# Shaping a nanobody against an ATP synthase delta/epsilon domain

The target was an ATP synthase F1 complex delta/epsilon subunit N-terminal domain-containing protein from Bacteroidota, and the binder was a 121-residue nanobody.

Target sequence: MKVNIISPEKLVYEGEVTLLQLPGIDGLFQILNNHAAIISVLAKGKIRLVTKDEELFIPINSGVIECSNNIIQILIQ

Starting nanobody: QVQLVESGGGSVQAGGSLRLSCAASGYTDSILAYAWFRQAPGKGDERVAVILTSVGFTNYADSVKGRFTISQDNAKNTVYLQMNSLKPEDTALYYCASASPEGSSPGGLNWGQGTQVTVSS

Computed backbone of the complex, before any changes:
Amino acid sequence: MKVNIISPEKLVYEGEVTLLQLPGIDGLFQILNNHAAIISVLAKGKIRLVTKDEELFIPINSGVIECSNNIIQILIQ
Amino acid sequence: QVQLVESGGGSVQAGGSLRLSCAASGYTDSILAYAWFRQAPGKGDERVAVILTSVGFTNYADSVKGRFTISQDNAKNTVYLQMNSLKPEDTALYYCASASPEGSSPGGLNWGQGTQVTVSS
Repeated sequence: MKVNIISPEKLVYEGEVTLLQLPGIDGLFQILNNHAAIISVLAKGKIRLVTKDEELFIPINSGVIECSNNIIQILIQ
Repeated sequence: QVQLVESGGGSVQAGGSLRLSCAASGYTDSILAYAWFRQAPGKGDERVAVILTSVGFTNYADSVKGRFTISQDNAKNTVYLQMNSLKPEDTALYYCASASPEGSSPGGLNWGQGTQVTVSS
């Protein structure tokens, strides 16, 4: 999966991940492989990114994920 | 209470244009995204367009690329769908969604009731 995480000021992350775990407003959820379009609001917490080499955590206060065509766009604040 | 109200639907001949509006009201927090969906008779829902409000990122279904444009007026909490070169297969109920911390549906979404678009040949 290709993931772009952006803030209004800058690019925060760009890369390929095998698993993406997100702090949704309804609870923690995961994206492993994307076949459907989704839009979801993110709450305060940490985004967990698993790549082939490592595991990364990005703390956020809020955000939104837009996901289609196996490309993931995340706006954070 | 948060609310989304669509307008601008109607009947038009193929090749024509329509502009849909979706007005958001009652929000006290920021709206992070808007989307337009459509439901044609006998088909499932299709996400037509999306806009991420603070960065202006847009995305479209392949079926409407080059013909439809999503836009916003954040001062009015309003999102638009400009629909050009309309085809009979664009006939559907068009409805908008918002993504915000105040959303009452799963994922922080709110849904409008929809506006009918009918395109005749």

The site lay mostly on the target's strands. It combined hydrophobic residues (Ile6, Ile38, Ile39, Val41, Val64, Ile74, Leu75) with Gly63 and polar ones (Ser7, Ser40, Glu66, Ser68, Gln73, Gln77). Loops contributed Pro8, Ile25, Asp26 and Asn69.

Every structure and binding outcome here was computed, and none was measured. Residues are numbered sequentially along each chain, without an antibody numbering scheme. Each trial made two swaps in the working design, initially the starting nanobody, and was compared with it.

## Trial 1: V55K and G107A

Binder Val55, in CDR2, rested against target Ile6. Gly107, in CDR3, hydrogen-bonded through its backbone to target Asp26 and the backbone of Val41.

Predicted affinity was far lower, and the pair was dropped. The variant could not be placed reliably on the target. Lysine may have brought charge to a greasy contact, or alanine may have disturbed the loop, but the two effects could not be separated.

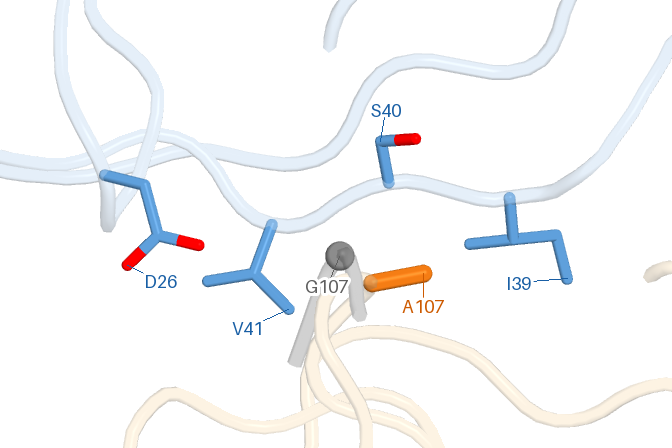
G107A near target Asp26, Ile39, Ser40 and Val41, with the old side chain in gray, the new one in orange and target residues in blue. Throughout, dashed lines are the polar contacts of just the one model drawn; some don't hold up in repeat predictions, and the text doesn't count them.

## Trial 2: L52F and S54K

Both swaps lay in CDR2. Leu52 packed against target Leu75, while Ser54 only grazed target Pro8 and Leu75.

This pair gave higher predicted affinity and entered the working design. Phe52 spread across target Val64, Glu66, Gln73 and Leu75, and Lys54 leaned on Leu75. Binder Arg47 stopped packing against Glu66 but kept its salt bridge. The broad ring and lysine's hydrocarbon stem probably covered the strands more fully, though either could have supplied the gain.

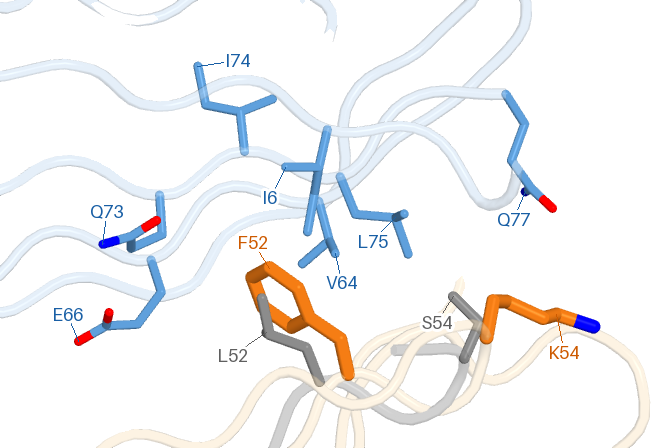
L52F and S54K with target Val64, Glu66, Gln73 and Leu75.

## Trial 3: P101A and L109I

In CDR3, Pro101 touched target Val41 and Leu109 touched target Ile39.

The swaps were discarded because predicted affinity fell sharply. No trustworthy complex emerged. Both look mild, but alanine lacks proline's backbone restraint and isoleucine branches closer to the backbone than leucine, so either might have reshaped the loop.

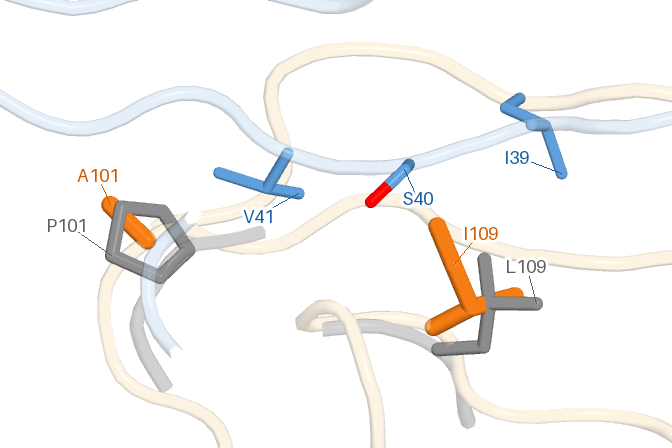
L109I and P101A beside target Ile39, Ser40 and Val41.

## Trial 4: N59G and G107R

Asn59, in CDR2, now hydrogen-bonded to target Glu66. Gly107 still made its backbone bonds to target Asp26 and Val41.

Predicted affinity rose, and both swaps were carried forward. Gly59 had no lasting contact. Arg107 kept the Val41 bond and lay against target Ser40, though the Asp26 bond disappeared. Elsewhere, binder Phe52 reached target Ile74, binder Asp62 and Ser105 bonded to target Asn69 and Asp26 respectively, and binder Pro101 left Val41. The gain may have come from this wider resettling as much as from arginine's added surface.

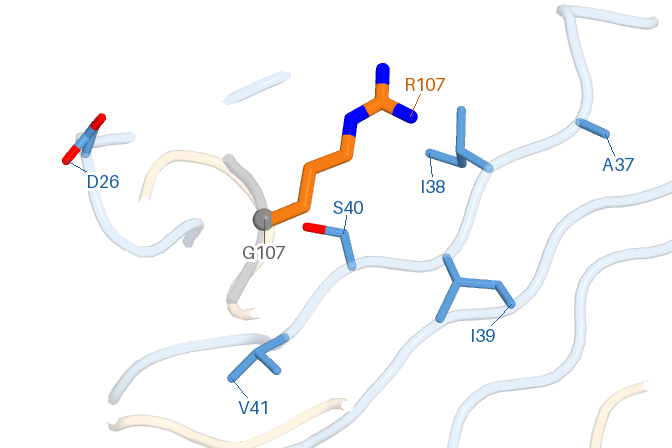
G107R among target Asp26, Ile39, Ser40 and Val41.

## Trial 5: L32K and F57Y

Leu32, in CDR1, covered target Gly63 and Val64. Phe57, in CDR2, sat against target Gln73.

The result was lower predicted affinity, so the working design stood. Lys32 still touched Val64 and hydrogen-bonded to target Ser62 and Gln77. Tyr57 packed against Gln73 and Glu66 and bonded to the latter. Binder Pro101 regained target Val41, while Phe52 lost target Ile74. Extra hydrogen bonds did not ensure a gain, perhaps because they failed to repay the loss of leucine's nonpolar cover.

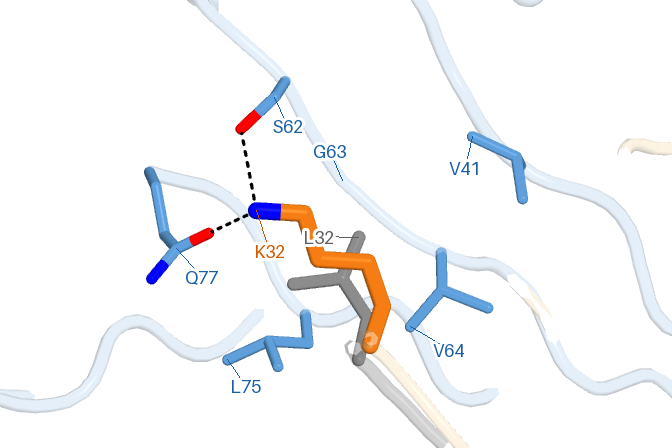
L32K with target Ser62, Gly63, Val64 and Gln77.

## Trial 6: V50Q and F57S

Val50, in CDR2, contacted target Ile39 and Glu66, and Phe57 lay on target Gln73.

Predicted affinity came out much lower, and neither swap was kept. Gln50 held Glu66 but lost Ile39, Ser57 merely brushed target Ile6, and binder Phe52 lost target Ile74. Replacing two hydrophobic side chains with polar ones probably left this face poorly covered.

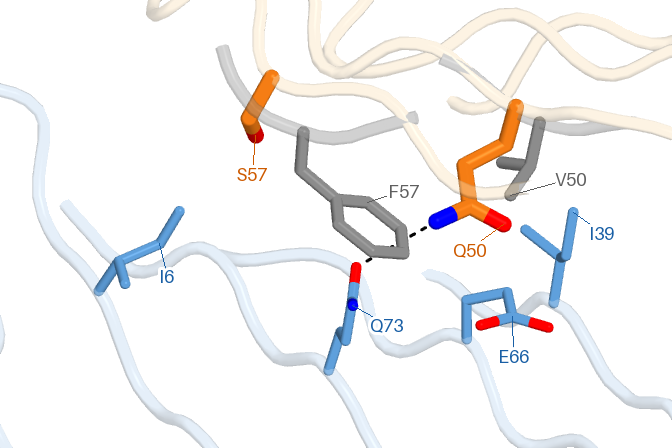
V50Q and F57S near target Ile6, Ile39, Glu66 and Gln73.

## Trial 7: R107G and L109Y

Binder Arg107 touched target Ser40 and shared a backbone bond with Val41. Leu109 by now made only glancing contact with target Ile39.

A steep drop in predicted affinity ruled this pair out, and the binding geometry was uncertain. Glycine had been workable at 107 in earlier designs, which cast suspicion on the bulky Tyr109, although losing arginine may also have mattered.

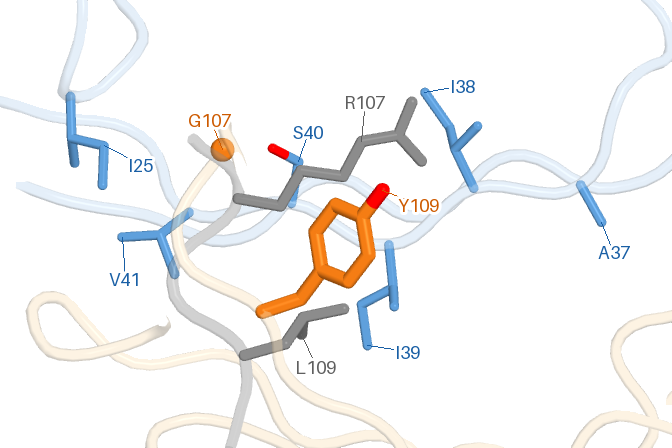
R107G and L109Y near target Ile38, Ile39, Ser40 and Val41.

## Trial 8: F57Y and S105G

Binder Phe57 rested on target Gln73, and Ser105, in CDR3, hydrogen-bonded to target Asp26.

The variant had higher predicted affinity and became the working design. Tyr57 kept Gln73 and added a hydrogen bond to target Glu66, while Gly105 made no stable contact. Binder Arg107 gained a backbone bond to Asp26 and a bond to the backbone of target Ile39. Binder Pro101 returned to target Val41, and Asp62 lost target Asn69.

Tyrosine's hydroxyl plausibly suited the carboxylate, and glycine may have let CDR3 settle. Since F57Y also appeared in trial 5, L32K became the likelier cause of that setback.

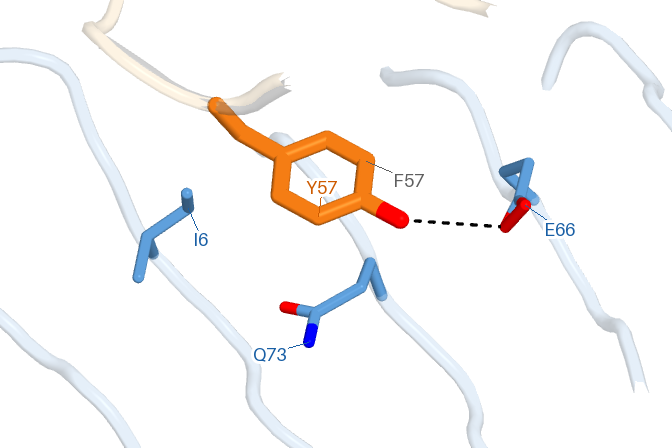
F57Y beside target Ile6, Glu66 and Gln73.

## Trial 9: L32N and F52Q

Binder Leu32 now covered target Gly63, Val64 and Leu75. Phe52 spanned target Val64, Glu66, Gln73, Ile74 and Leu75.

Predicted affinity was far lower, and the swaps were set aside. The model found no convincing arrangement for the complex. Both amides replaced hydrophobic side chains over Val64 and Leu75, where they would probably have paid to shed water with little in return.

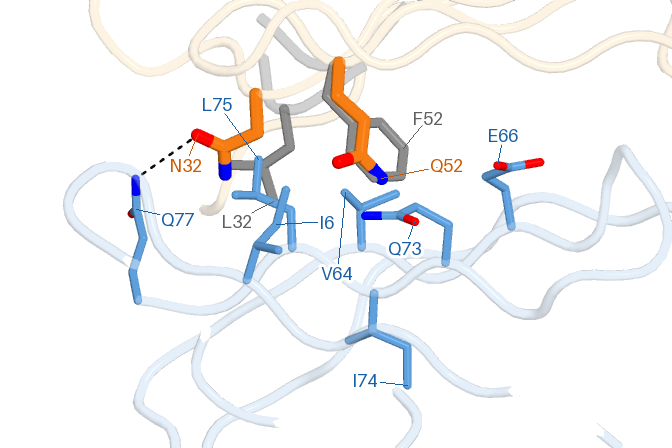
F52Q and L32N with target Val64, Glu66, Gln73, Ile74 and Leu75.

## Trial 10: Y57Q and R107H

Binder Tyr57 bonded to target Glu66 and lay on Gln73. Arg107 packed against target Ile38 and Ser40 and hydrogen-bonded to Asp26, Ile39 and Val41.

The working design stayed, as the variant's predicted affinity was much lower. Gln57 touched target Ile6 and bonded to Gln73 but lost Glu66. His107 kept Asp26, Ser40 and Val41 and added a bond to Ser40, but lost Ile38 and Ile39. Binder Val55 gained target Pro8, while Leu32, Val50 and Phe52 lost target Leu75, Ile39 and Ile74 respectively. This widespread loss of packing probably outweighed the new contacts.

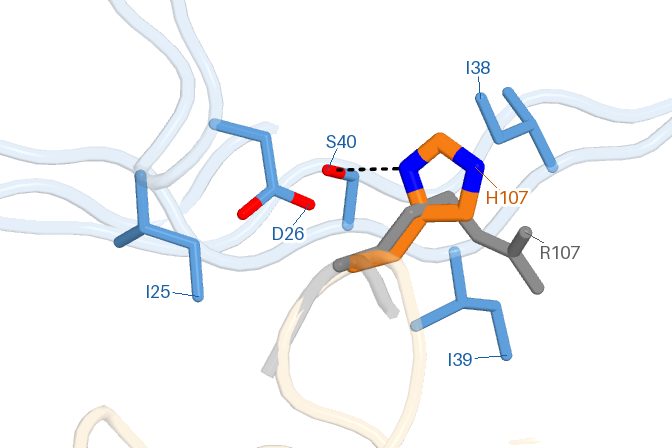
R107H among target Asp26, Ile38, Ile39 and Ser40.

## Trial 11: A99I and R107D

Ala99, in CDR3, scarcely reached target Ile39, Val41 and Val64. Arg107 ran along target residues Ile38 to Val41 and bonded to Asp26.

Predicted affinity was essentially unchanged, and the pair was not adopted. Ile99 packed against the residues alanine had skimmed, while Asp107 retained only Ser40 and the Val41 backbone bond. Binder Arg47 gained contacts with target Ile38, Ile39 and Cys67, whereas Phe37 lost target Ile39 and Phe52 lost target Ile74. Better filling at 99 may have offset losses at 107, but neither swap was tested alone.

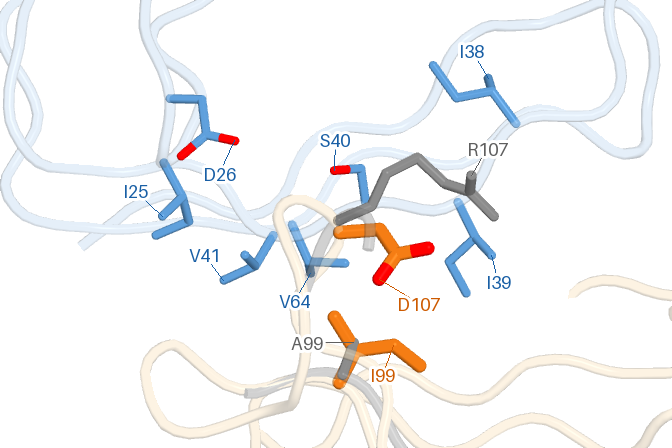
R107D and A99I with target Asp26, Ile39, Ser40, Val41 and Val64.

## Trial 12: L32I and G108N

Binder Leu32 lay over target Gly63, Val64 and Leu75. Gly108, in CDR3, lightly touched target Ile25 and Val41.

This pair was rejected with far lower predicted affinity and no dependable placement. Isoleucine's branching may have fitted poorly, or position 108 may have needed glycine's small size and flexibility.

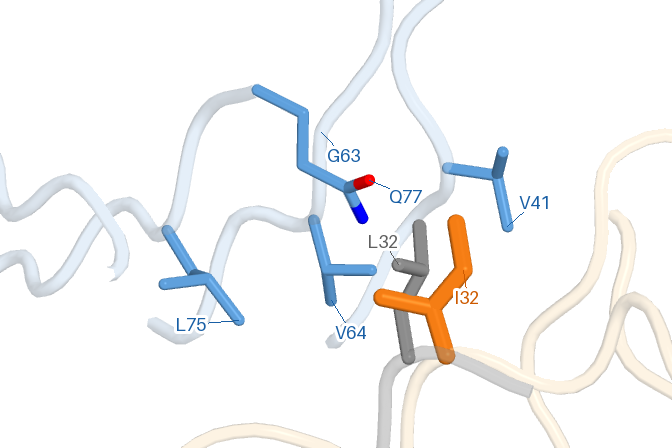
L32I near target Gly63, Val64 and Leu75.

## Trial 13: L32F and G108K

The same binder positions changed again: Leu32 over target Gly63, Val64 and Leu75, and Gly108 at the edge of target Ile25 and Val41.

Again predicted affinity dropped greatly, the complex was poorly defined, and nothing was kept. Either larger side chain could have caused crowding. Because both trials altered both positions, neither showed which was less tolerant.

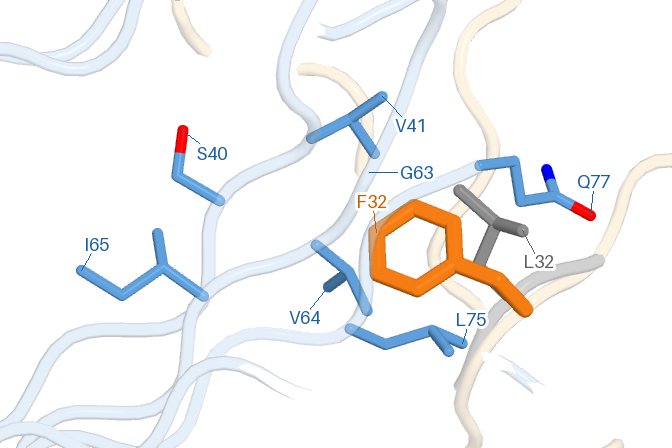
L32F laid onto the working design's pose, near target Val41, Gly63, Val64 and Leu75.

## Trial 14: F52Y and P101E

Binder Phe52 covered target Val64, Glu66 and Gln73 through Leu75, and Pro101 rested on target Val41.

Much lower predicted affinity left the working design in place. No binding mode could be assigned with confidence. A hydroxyl at 52 might have been buried without a partner, while glutamate at 101 would have removed proline's rigidity and brought charge near a hydrophobic residue.

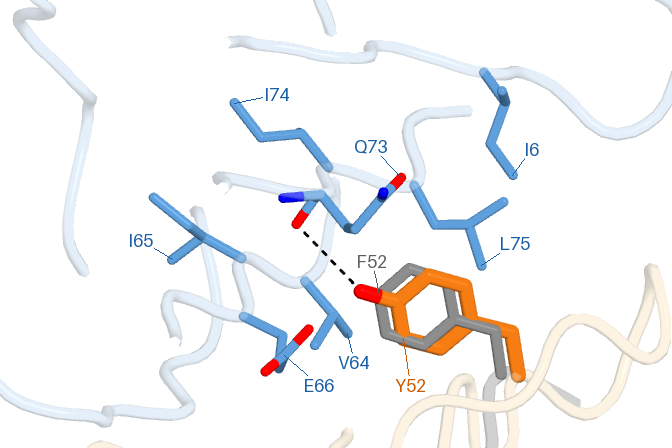
F52Y with target Val64, Glu66, Gln73, Ile74 and Leu75.

## Trial 15: A35I and Y57A

Binder Ala35, beside the CDR1 loop, just reached target Ile39. Tyr57 engaged target Glu66 and Gln73.

Predicted affinity fell a long way, and both swaps were abandoned. Ile35 packed against Ile39, but Ala57 only skimmed target Ile6 and Gln73. Binder Phe37, Phe52 and Pro101 lost target Ile39, Ile74 and Val41 respectively, while Asp62 regained target Asn69. Each trial that removed the ring at 57 had fared poorly, suggesting that it mattered, though Ile35 may also have displaced its neighbors.

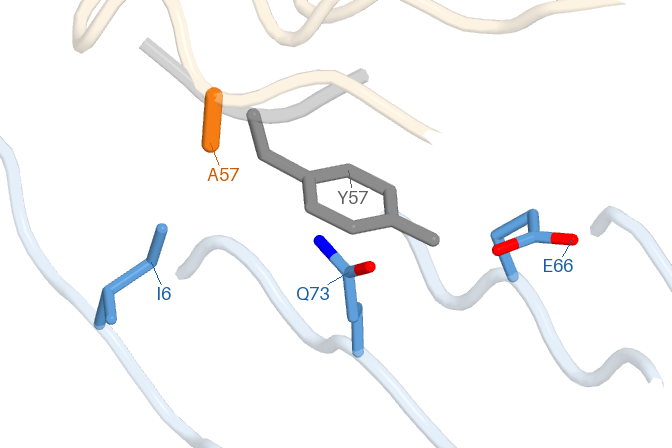
Y57A beside target Ile6, Glu66 and Gln73.

## Trial 16: L32I and K54R

Binder Leu32 and Lys54 both contacted target Leu75, with Leu32 also covering Gly63 and Val64.

Although both swaps were conservative, predicted affinity was far lower and they were not retained. Ile32 kept Gly63 and Val64 but lost Leu75, and Arg54 only grazed target Pro8 and Gln77. Binder Phe52, Pro101 and Arg107 lost target Ile74, Val41 and Asp26 respectively. New contacts from binder Arg47, Tyr57 and Asp62 apparently did not compensate. Uncovering Leu75 from both positions was a plausible cause.

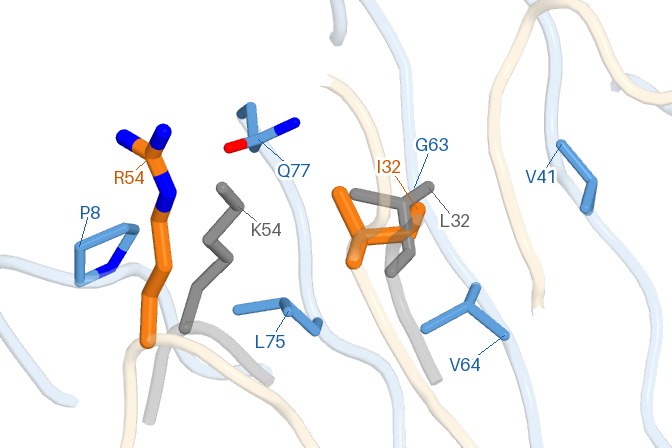
L32I and K54R with target Pro8, Val64, Leu75 and Gln77.

## The resulting design

The best design overall came from trial 8 and carried L52F, S54K, F57Y, N59G, S105G and G107R. Its predicted affinity was far higher than the starting nanobody's, and its interface was modelled with confidence.

Final nanobody: QVQLVESGGGSVQAGGSLRLSCAASGYTDSILAYAWFRQAPGKGDERVAVIFTKVGYTGYADSVKGRFTISQDNAKNTVYLQMNSLKPEDTALYYCASASPEGSGPRGLNWGQGTQVTVSS

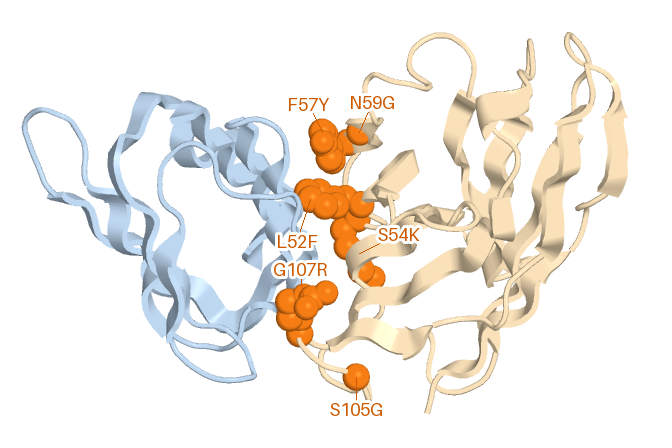
The whole final complex, with the target in pale blue, the binder in pale orange and the side chains that differ from the start as orange spheres.

## What this target wants from a binder

The predictions favored close nonpolar cover of target Val64 and Leu75, supplied by leucine at binder position 32 and phenylalanine at 52, with Lys54 and Val55 helping at Leu75. Binder Val50 and Phe37 covered target Ile39, and Pro101 met target Val41. Target Glu66 offered a polar anchor, taking a salt bridge from binder Arg47 and a hydrogen bond from Tyr57, whose ring lay on target Gln73.

In CDR3, the backbone bond from position 107 to target Val41 persisted with glycine, arginine, histidine and aspartate. Arginine reached furthest along that strand, though positive charge did not appear essential.

Because swaps came in pairs, the cautions remain inferences. The predictions argued against polar replacements at binder positions 32, 50, 52 and 55, removing the ring at 57, and disturbing Pro101, Gly108 or Leu109. They favored preserving the shape of the hydrophobic contacts, with hydrogen bonds added where that packing survived.